How does an antibody grip a surface that is crowded with negative charge and has little exposed hydrocarbon? Carboxylates are comfortable in water, so a binder must repay the cost of pulling that water away. This is the problem posed by a site on the 2-oxoglutarate carboxylase large subunit from Atribacterota, where short strands and acidic loops surround a phenylalanine.

Target sequence: MRKFKVRVNGEEFEVEVSEVNESREDGKIQVEKIKRIPREITPTNAPMQVTTVLRAPMPGRVLSVQVKKGERVSGGHVAIILEAMKMENEIQIENEGIVTQVFVEENDTVDTGDPLLECEENPRDIS

Starting antibody Fv: VH: EVQLLESGGGLVQPGGSLRLSCAVSGISMLYLNMNWVRQAPGKGLEWIGIILPDGSAYYATWAKGRFTISRDNSKNTVYLQMNSLRAEDTAVYYCARQRARRGRNLGKLLWGQGTLVTVSS VL: DIQMTQSPSSVSASVGDRVTITCQSSPSISSNGFSWYQQKPGKAPKLLIYEASTLYSGVPSRFSGSGSGTDFTLTISSLQPEDFATYYCGGFDYSSSPWTFGGGTKVEIK

In silico complex, binder last:
């Protein structure tokens, strides 16, 4: 059983799948949905990448964007500096991965929960 | 260093068609409204249309039916398809971006460099 | 549909002069949807002011915006040589015809 965070049309989903080719949730939604297309895998039992959207923890103004699309980052990397209540807040990427999209630029005003960037992360090995 | 780069302009005969592209770099357009605006030589700014993140597009009355806006989020690119072109369509065509927020009038428009379209026989 | 009436259509001024440009919206528009742009010949428009009064990054403080509802004003407190350009107001209202621009004001050297 593997857990994935998947982003579809700007919405983030967390799903558990028991079969690689298809998965649909029925009846119980915890803000998580998956739509899965079967894919060919060679060489090929590589772990699924986890997609995570870093979101603004509070309203504020983006002072700087410290990452670019395609950049490899370590856990704890400062990605965004956000001014809130006249204080600089360092917004960190939690896990090692690759930045796949950047949704904001310097001087953007954001609200709590607004998407800042997207990362593709290696899942932790639980087994 | 967000950039909008329009391309695909040039000389076209009356009655012809042309597809313009606007490549967005430095920011994902997934949460952006993308606009096309034109400016004829020596004239003011004329809004053509807007395409929202969900792909819904809206047009100035004069543009509807001849001009079509589309977006390809996987390529971070927006397009303007222009058909049945006339001499009065000669202009510099700009793409312009703004943040999309449902229920809010966020009138902050940031412009590309423009691409020239000349319609002449 | 929103109409933007910008005045004057041109102004002739000297370096150091105070320049005032007005824009009237019919019907009224939210200040959040109102913005000012500068355009130099052969160049794309550049954002100066958004939300009626908020200065965009890198814009000199001699530029200021004011107004709400139907009447909006751009002021250049002390005109500099690089400010000779055409200025446009713009209004965004997602519930009508999204974007409308004023006719422009050409600021020329006297």
């Amino acid at each position: 059983m593997r857990k994935f965070k998947v982003r579809v049309n700007g919405e983030e989903f967390e799903v558990e799948v028991s079969e690689v080719n298809e998965s649909r949730e029925d009846g119980k939604i915890q803000v998580e949905k998956i739509k899965r297309i079967p894919r060919e895998i060679t060489p090929t039992n590589a772990p699924m990448q986890v997609t995570t959207v870093l979101r603004a923890p509070m309203p504020g103004r983006v002072l700087s964007v410290q990452v670019k699309k395609g950049e490899r980052v370590s856990g704890g990397h400062v990605a965004i500096i956000l001014e809130a209540m006249k204080m600089e807040n360092e917004i960190q990427i939690e896990n090692e991965g690759i930045v796949t999209q950047v949704f904001v630029e310097e001087n953007d005003t954001v609200d709590t929960g607004d998407p800042l960037l997207e990362c593709e992360e290696n899942p932790r090995d639980i087994s | 260093e967000v950039q909008l780069l329009e391309s695909g302009g040039g000389l076209v005969q009356p009655g012809g068609s042309l597809r313009l592209s606007c490549a967005v770099s430095g920011i994902s357009m997934l949460y952006l409204n993308m606009n096309w605006v034109r400016q004829a030589p020596g004239k003011g700014l004329e809004w053509i249309g807007i395409i929202l993140p969900d792909g819904s597009a809206y047009y100035a009355t004069w543009a509807k039916g001849r001009f079509t806006i589309s977006r390809d989020n996987s390529k971070n690119t927006v397009y303007l398809q222009m058909n049945s072109l006339r001499a009065e369509d000669t202009a510099v065509y700009y793409c312009a971006r703004q943040r999309a927020r449902r229920g809010r009038n966020l009138g902050k428009l940031l412009w590309g460099q423009g691409t020239l379209v000349t319609v002449s026989s | 549909d929103i109409q933007m009436t910008q005045s004057p259509s041109s102004v002739s001024a000297s370096v150091g002069d105070r320049v005032t440009i007005t824009c009237q919206s019919s019907p009224s528009i939210s200040s959040n949807g109102f913005s000012w742009y500068q355009q130099k010949p052969g160049k794309a428009p550049k954002l100066l002011i958004y939300e009626a009064s908020t200065l965009y990054s890198g814009v000199p403080s001699r530029f200021s915006g004011s107004g709400s509802g139907t009447d909006f004003t751009l002021t250049i407190s002390s005109l500099q040589p690089e400010d000779f350009a055409t200025y446009y107001c713009g209004g965004f209202d997602y519930s009508s015809s999204p974007w409308t621009f004023g006719g422009g004001t050409k600021v020329e050297i006297k």

All structures and binding effects here are computed predictions, not measurements. Numbering runs sequentially along each chain; binder residues carry VH or VL, and unprefixed residues belong to the target.

Initially, VH CDR-H1 lies over F103, basic side chains of CDR-H3 pair with E105, D108, D111 and D114, and VL S57 hydrogen-bonds to N107. Each design is built from and compared with the reference, the leading sequence at that point, beginning with this one.

## Design 1

Problem: True or false: VH I27→Y + VH R97→Q + VL S57→L strengthens predicted binding.

Solution: False; predicted binding gets weaker. In the reference, VH I27 rests against F103, V104 and E105, VH R97 pairs with E105, and VL S57 bonds to N107. The variant cannot be placed reliably, but glutamine lacks the charge, leucine lacks the hydroxyl, and tyrosine may be too bulky.

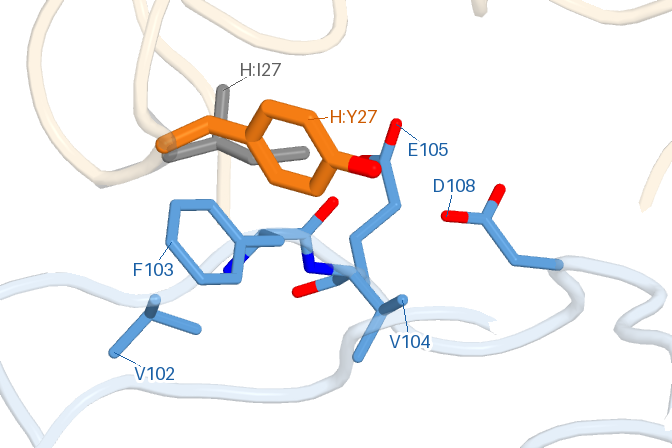
VH I27→Y overlaid on the earlier pose near F103, V104 and E105, with the old side chain gray, the new orange and target residues blue. Only one of the repeated predictions is pictured each time, with dashes for its possible hydrogen bonds; only those that persist from model to model count as bonds in the text.

## Design 2

Problem: Is VH L30→D + VH R101→L likely to harm binding?

Solution: Yes, it is predicted to be harmful, and the pose becomes uncertain. Aspartate replaces a leucine touching F103, bringing negative charge toward an acidic surface. Leucine cannot reproduce the salt bridges from VH R101 to D111 and D114. Either could be responsible.

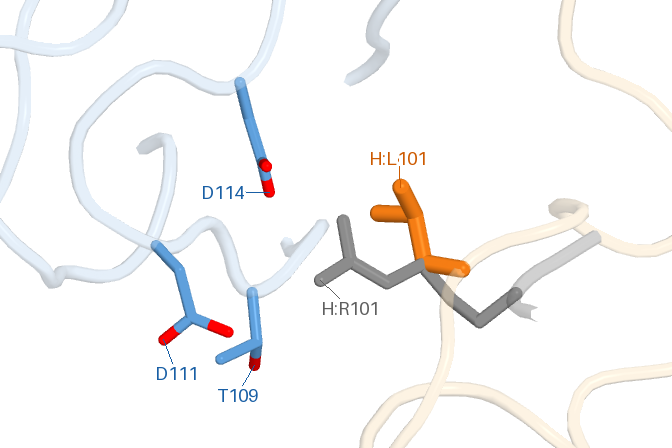
VH R101→L beside D111 and D114.

## Design 3

Problem: Would the antibody bind better or worse after VH L32→R + VH G103→S?

Solution: Better, by prediction, so this becomes the reference. VH L32 had no lasting contact, whereas arginine's long, positive side chain bridges E105 and D108 and hydrogen-bonds to the F103 backbone. VH K108, VL Y50 and VL Y56 also gain contacts with N107. VH position 103 stays off the target, making arginine the likelier contributor, though it is not tested alone.

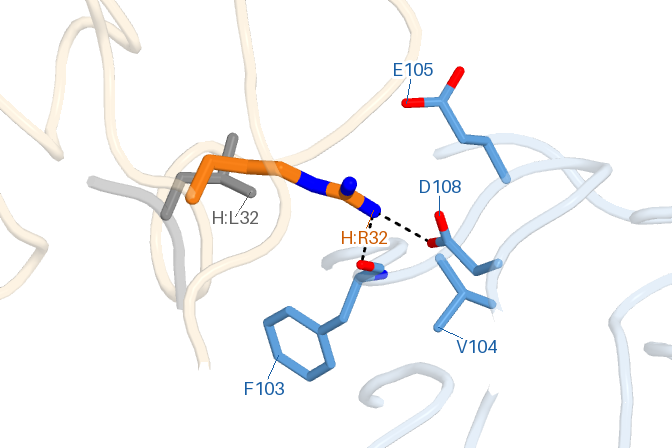
VH L32→R with F103, E105 and D108.

## Design 4

Problem: Should we expect VH L110→F + VL Y56→R to leave binding intact, or change it?

Solution: Change it, much for the worse in the model, which finds no dependable pose. VH L110 grazed E105, and VL Y56 lay against N107. Phenylalanine may crowd its surroundings, or arginine may be a poor partner for that neutral amide.

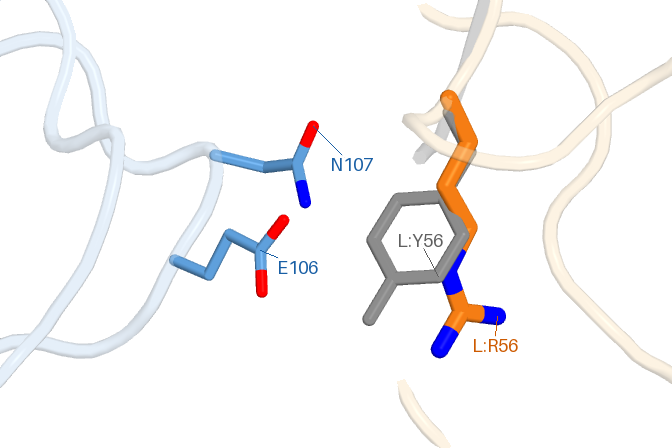
VL Y56→R overlaid on the earlier pose near E106 and N107.

## Design 5

Problem: What is the binding outcome of VH R99→K + VH R101→I?

Solution: A large predicted reduction, with the placement unresolved. VH R99 touched D108, bonded to the T109 backbone and paired with D114; lysine keeps the charge but lacks arginine's broad spread of hydrogen-bond donors. Isoleucine also removes the charge VH R101 offered D111 and D114.

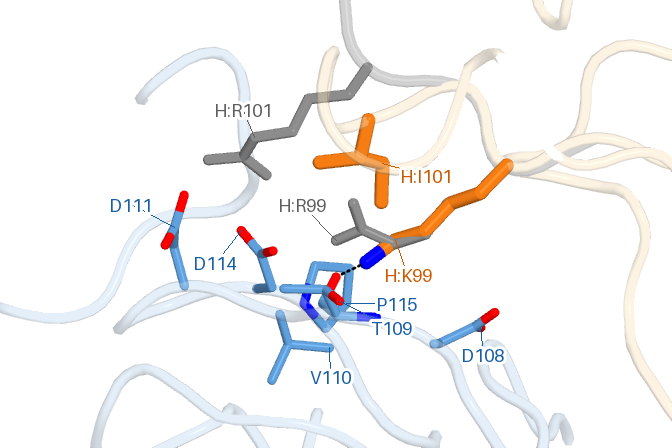
VH R99→K + VH R101→I near D108, T109, D111 and D114.

## Design 6

Problem: Does VH S28→A + VH Y31→F + VH R32→S make the antibody bind better?

Solution: No, it is predicted to bind far worse, and its position is unclear. Alanine drops the hydroxyl that bonded to Q101, phenylalanine drops one from the ring against F103 and P115, and serine cannot form salt bridges with E105 and D108. These losses cannot be separated.

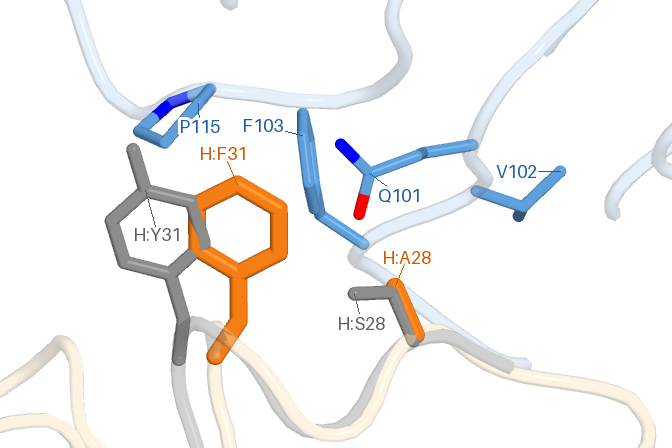
VH S28→A + VH Y31→F overlaid on the earlier pose near Q101, F103 and P115.

## Design 7

Problem: True or false: VH R101→K + VL Y56→L + VL Y94→D strengthens predicted binding.

Solution: True, predicted binding improves, and these edits are kept. Lysine retains the salt bridge to D114 but lets go of D111. Leucine takes over tyrosine's place against N107, and VL position 94 remains out of contact. The contacts show that these replacements are accommodated, without explaining the gain.

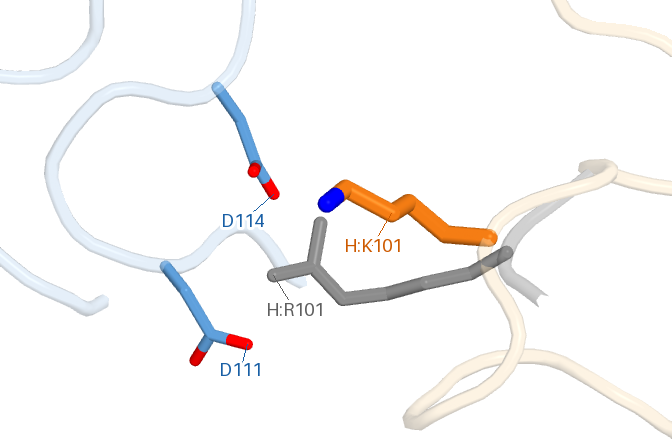
VH R101→K beside D111 and D114.

## Design 8

Problem: Is VH L30→T + VH R32→M + VH R97→K + VH K101→H likely to harm binding?

Solution: Yes, the prediction is unfavorable. Much of the interface holds: threonine stays against F103 and adds a bond to Q101, lysine still pairs with E105, and histidine trades the D114 salt bridge for hydrogen bonds to D111 and D114. VL Y50 and VL E51 even gain contacts with N107 and T109, respectively. Uncharged methionine, however, loses everything VH R32 held, plausibly the main cost.

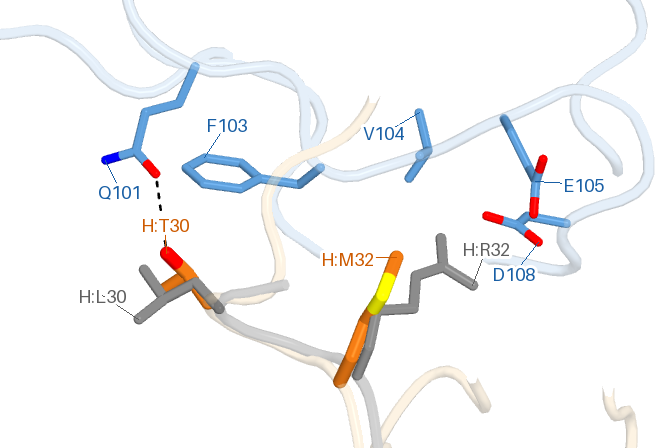
VH R32→M + VH L30→T near Q101, F103, E105 and D108.

## Design 9

Problem: Would the antibody bind better or worse after VL Y50→F + VL P98→R?

Solution: Better, the model predicts, and the reference takes both edits. Framework residue VL Y50 gives up its hydrogen bond to the N107 backbone, and phenylalanine only brushes R61 and N107. VL position 98 contacts the target in neither form. Added positive charge might help from a distance, but the contacts do not account for the result.

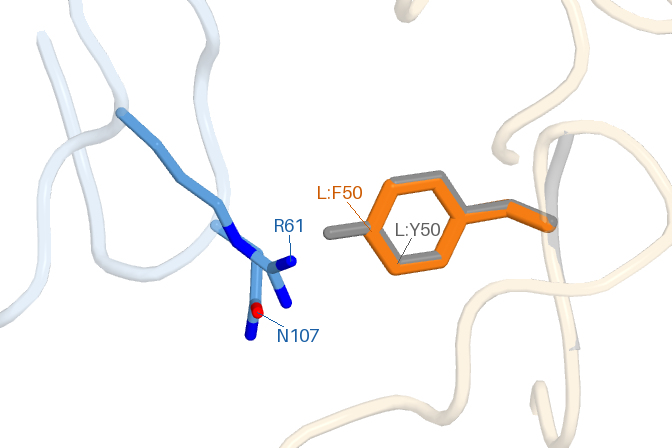
VL Y50→F near R61 and N107, with the old binder overlaid on the new pose.

## Design 10

Problem: Should we expect VH G55→T + VH N105→F to leave binding intact, or change it?

Solution: Change it, for the worse by prediction. Neither original residue held the target, and phenylalanine now leans on T109 and D111. Covering a carboxylate with a nonpolar ring may cost more than it returns. Alternatively, threonine, still off the target, may strain CDR-H2.

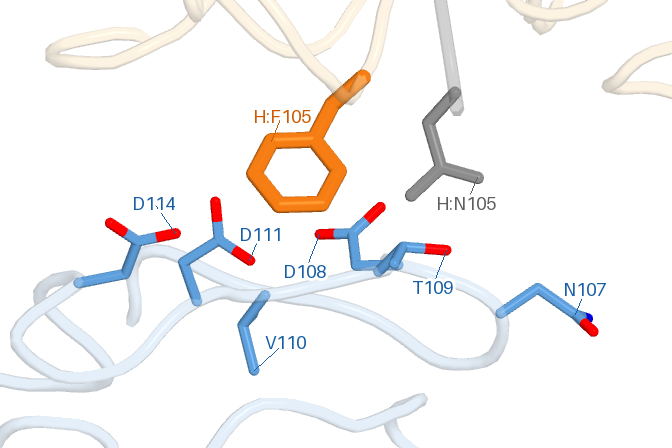
VH N105→F near T109 and D111.

## Design 11

Problem: What is the binding outcome of VH K101→R + VH R102→T?

Solution: No meaningful predicted shift, so the reference stands. Neither position holds the target persistently here, before or after editing. VH K101 does reach D114 in other models, which suggests a mobile loop tip.

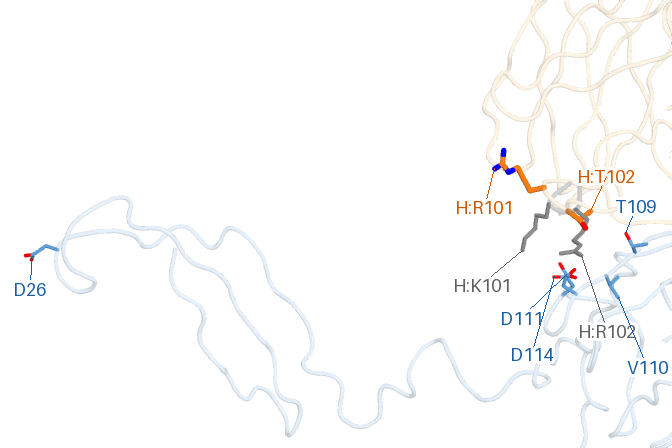
VH K101→R + VH R102→T with D111 and D114.

## Design 12

Problem: Does VH L52→Q + VH A57→T + VH N105→G + VH L106→G make the antibody bind better?

Solution: Yes, predicted binding goes up, and all four edits carry forward. The only direct contact they add is a light touch of VH G105 on T109. Elsewhere, VH K108 settles against N107 and the VL L55 backbone bonds to R61. The glycines may let CDR-H3 sit closer, although the CDR-H2 edits could contribute indirectly.

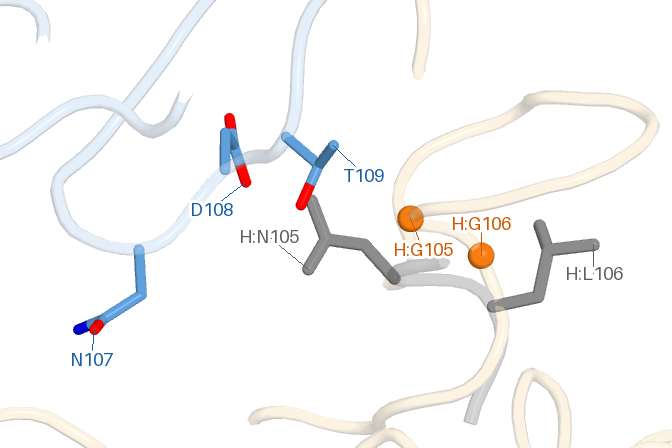
VH N105→G + VH L106→G near N107, D108 and T109.

## Design 13

Problem: True or false: VH S28→G + VH L110→I strengthens predicted binding.

Solution: False; predicted binding gets much weaker. Glycine preserves the backbone hydrogen bond with V102 but loses serine's bond to Q101 and its fit against Q101 and F103. Isoleucine loses leucine's faint contact with E105. The serine looks like the greater loss, though VH L110 may support the loop.

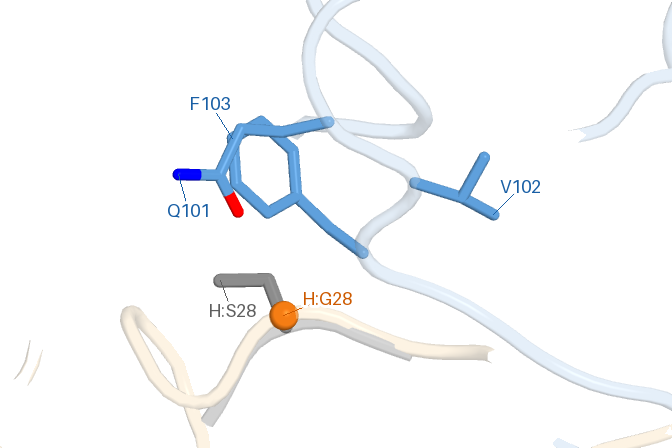
VH S28→G with Q101, V102 and F103.

## Design 14

Problem: Is VH I27→T + VH Y31→P + VH L110→Y + VL L55→F likely to harm binding?

Solution: Yes, severe harm is predicted, and no trustworthy pose emerges. Threonine offers less hydrocarbon to F103 and V104, while proline removes the ring against F103 and P115 and constrains the backbone. Larger aromatics replace the leucines near E105 and R61. Disruption of CDR-H1 is one reasonable explanation.

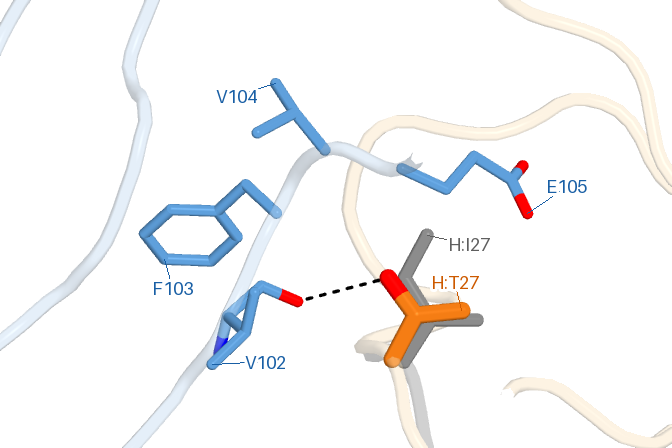
VH I27→T near F103, V104 and E105.

## Design 15

Problem: Would the antibody bind better or worse after VH L30→W + VH G105→D + VH L110→G?

Solution: Worse, according to the model. Tryptophan still meets F103, but the light contacts of VH G105 with T109 and VH L110 with E105 vanish. VH K101 also releases D114, and the backbone bonds from VL L55 to R61 and VL S57 to N107 break. Such scattered losses suggest a shifted fit, perhaps through repulsion of the aspartate or lost support from leucine.

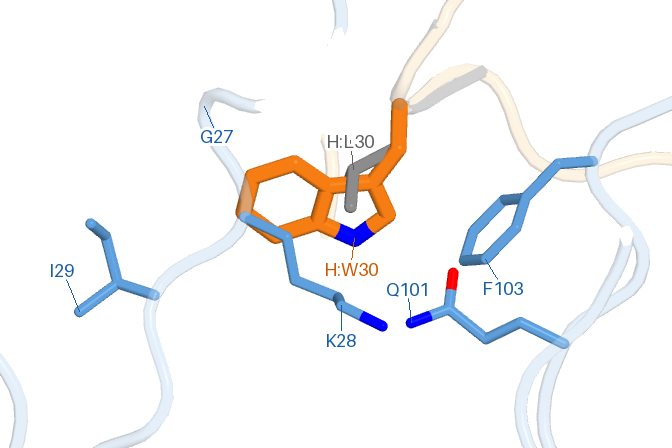
VH L30→W near Q101 and F103, with the old binder overlaid on the new pose.

## Design 16

Problem: Should we expect VH R32→T + VH R97→L to leave binding intact, or change it?

Solution: Change it, with a steep predicted decline. The arginines together held E105, and VH R32 also held D108 and the F103 backbone; neither neutral replacement engages the target. VH I27 slips off E105, and VH R99 loses T109 and D114, suggesting that the arginine pair anchors its neighbors.

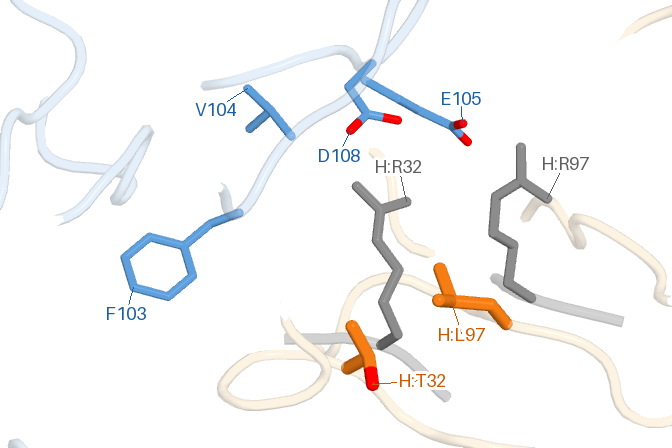
VH R32→T + VH R97→L near F103, E105 and D108.

## What the target asks of a binder

The best sequence is design 12, which accumulates the edits of designs 3, 7 and 9. Its interface is modelled with confidence, and its predicted binding is far better than the start's.

Final antibody Fv: VH: EVQLLESGGGLVQPGGSLRLSCAVSGISMLYRNMNWVRQAPGKGLEWIGIIQPDGSTYYATWAKGRFTISRDNSKNTVYLQMNSLRAEDTAVYYCARQRAKRSRGGGKLLWGQGTLVTVSS VL: DIQMTQSPSSVSASVGDRVTITCQSSPSISSNGFSWYQQKPGKAPKLLIFEASTLLSGVPSRFSGSGSGTDFTLTISSLQPEDFATYYCGGFDDSSSRWTFGGGTKVEIK

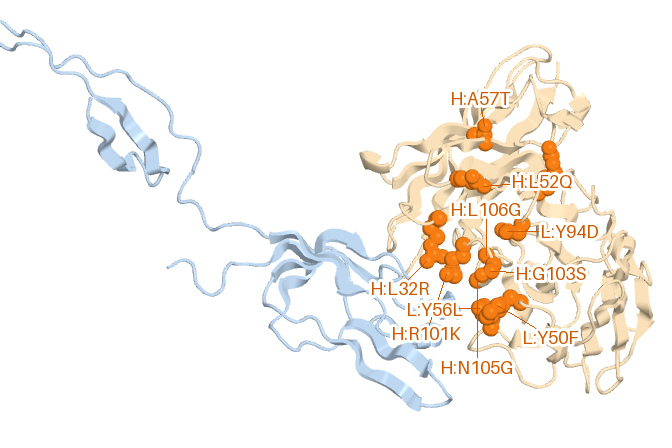
The final complex, with the target pale blue, the binder pale orange and side chains differing from the start as orange spheres.

The predictions favor positive side chains placed to meet particular carboxylates: VH R32 and VH R97 at E105, VH R32 and VH K108 at D108, and VH R99 at D114. Lysine or arginine appears acceptable at VH position 101, near D111 and D114.

They also favor a nonpolar cover for F103, made from VH I27, VH L30 and VH Y31, with the small hydroxyl side chain of VH S28 bonding to Q101. Around N107, they favor hydrophobic VL F50 and VL L56 alongside polar VL S57. Glycines at VH positions 105 and 106 appear to suit the adjoining loop.

The predictions disfavor neutralizing the interface arginines, stripping the side chain from VH S28, replacing VH L110, or bringing acidic or bulky groups to VH position 105. Because every design combines edits, each preference remains an inference.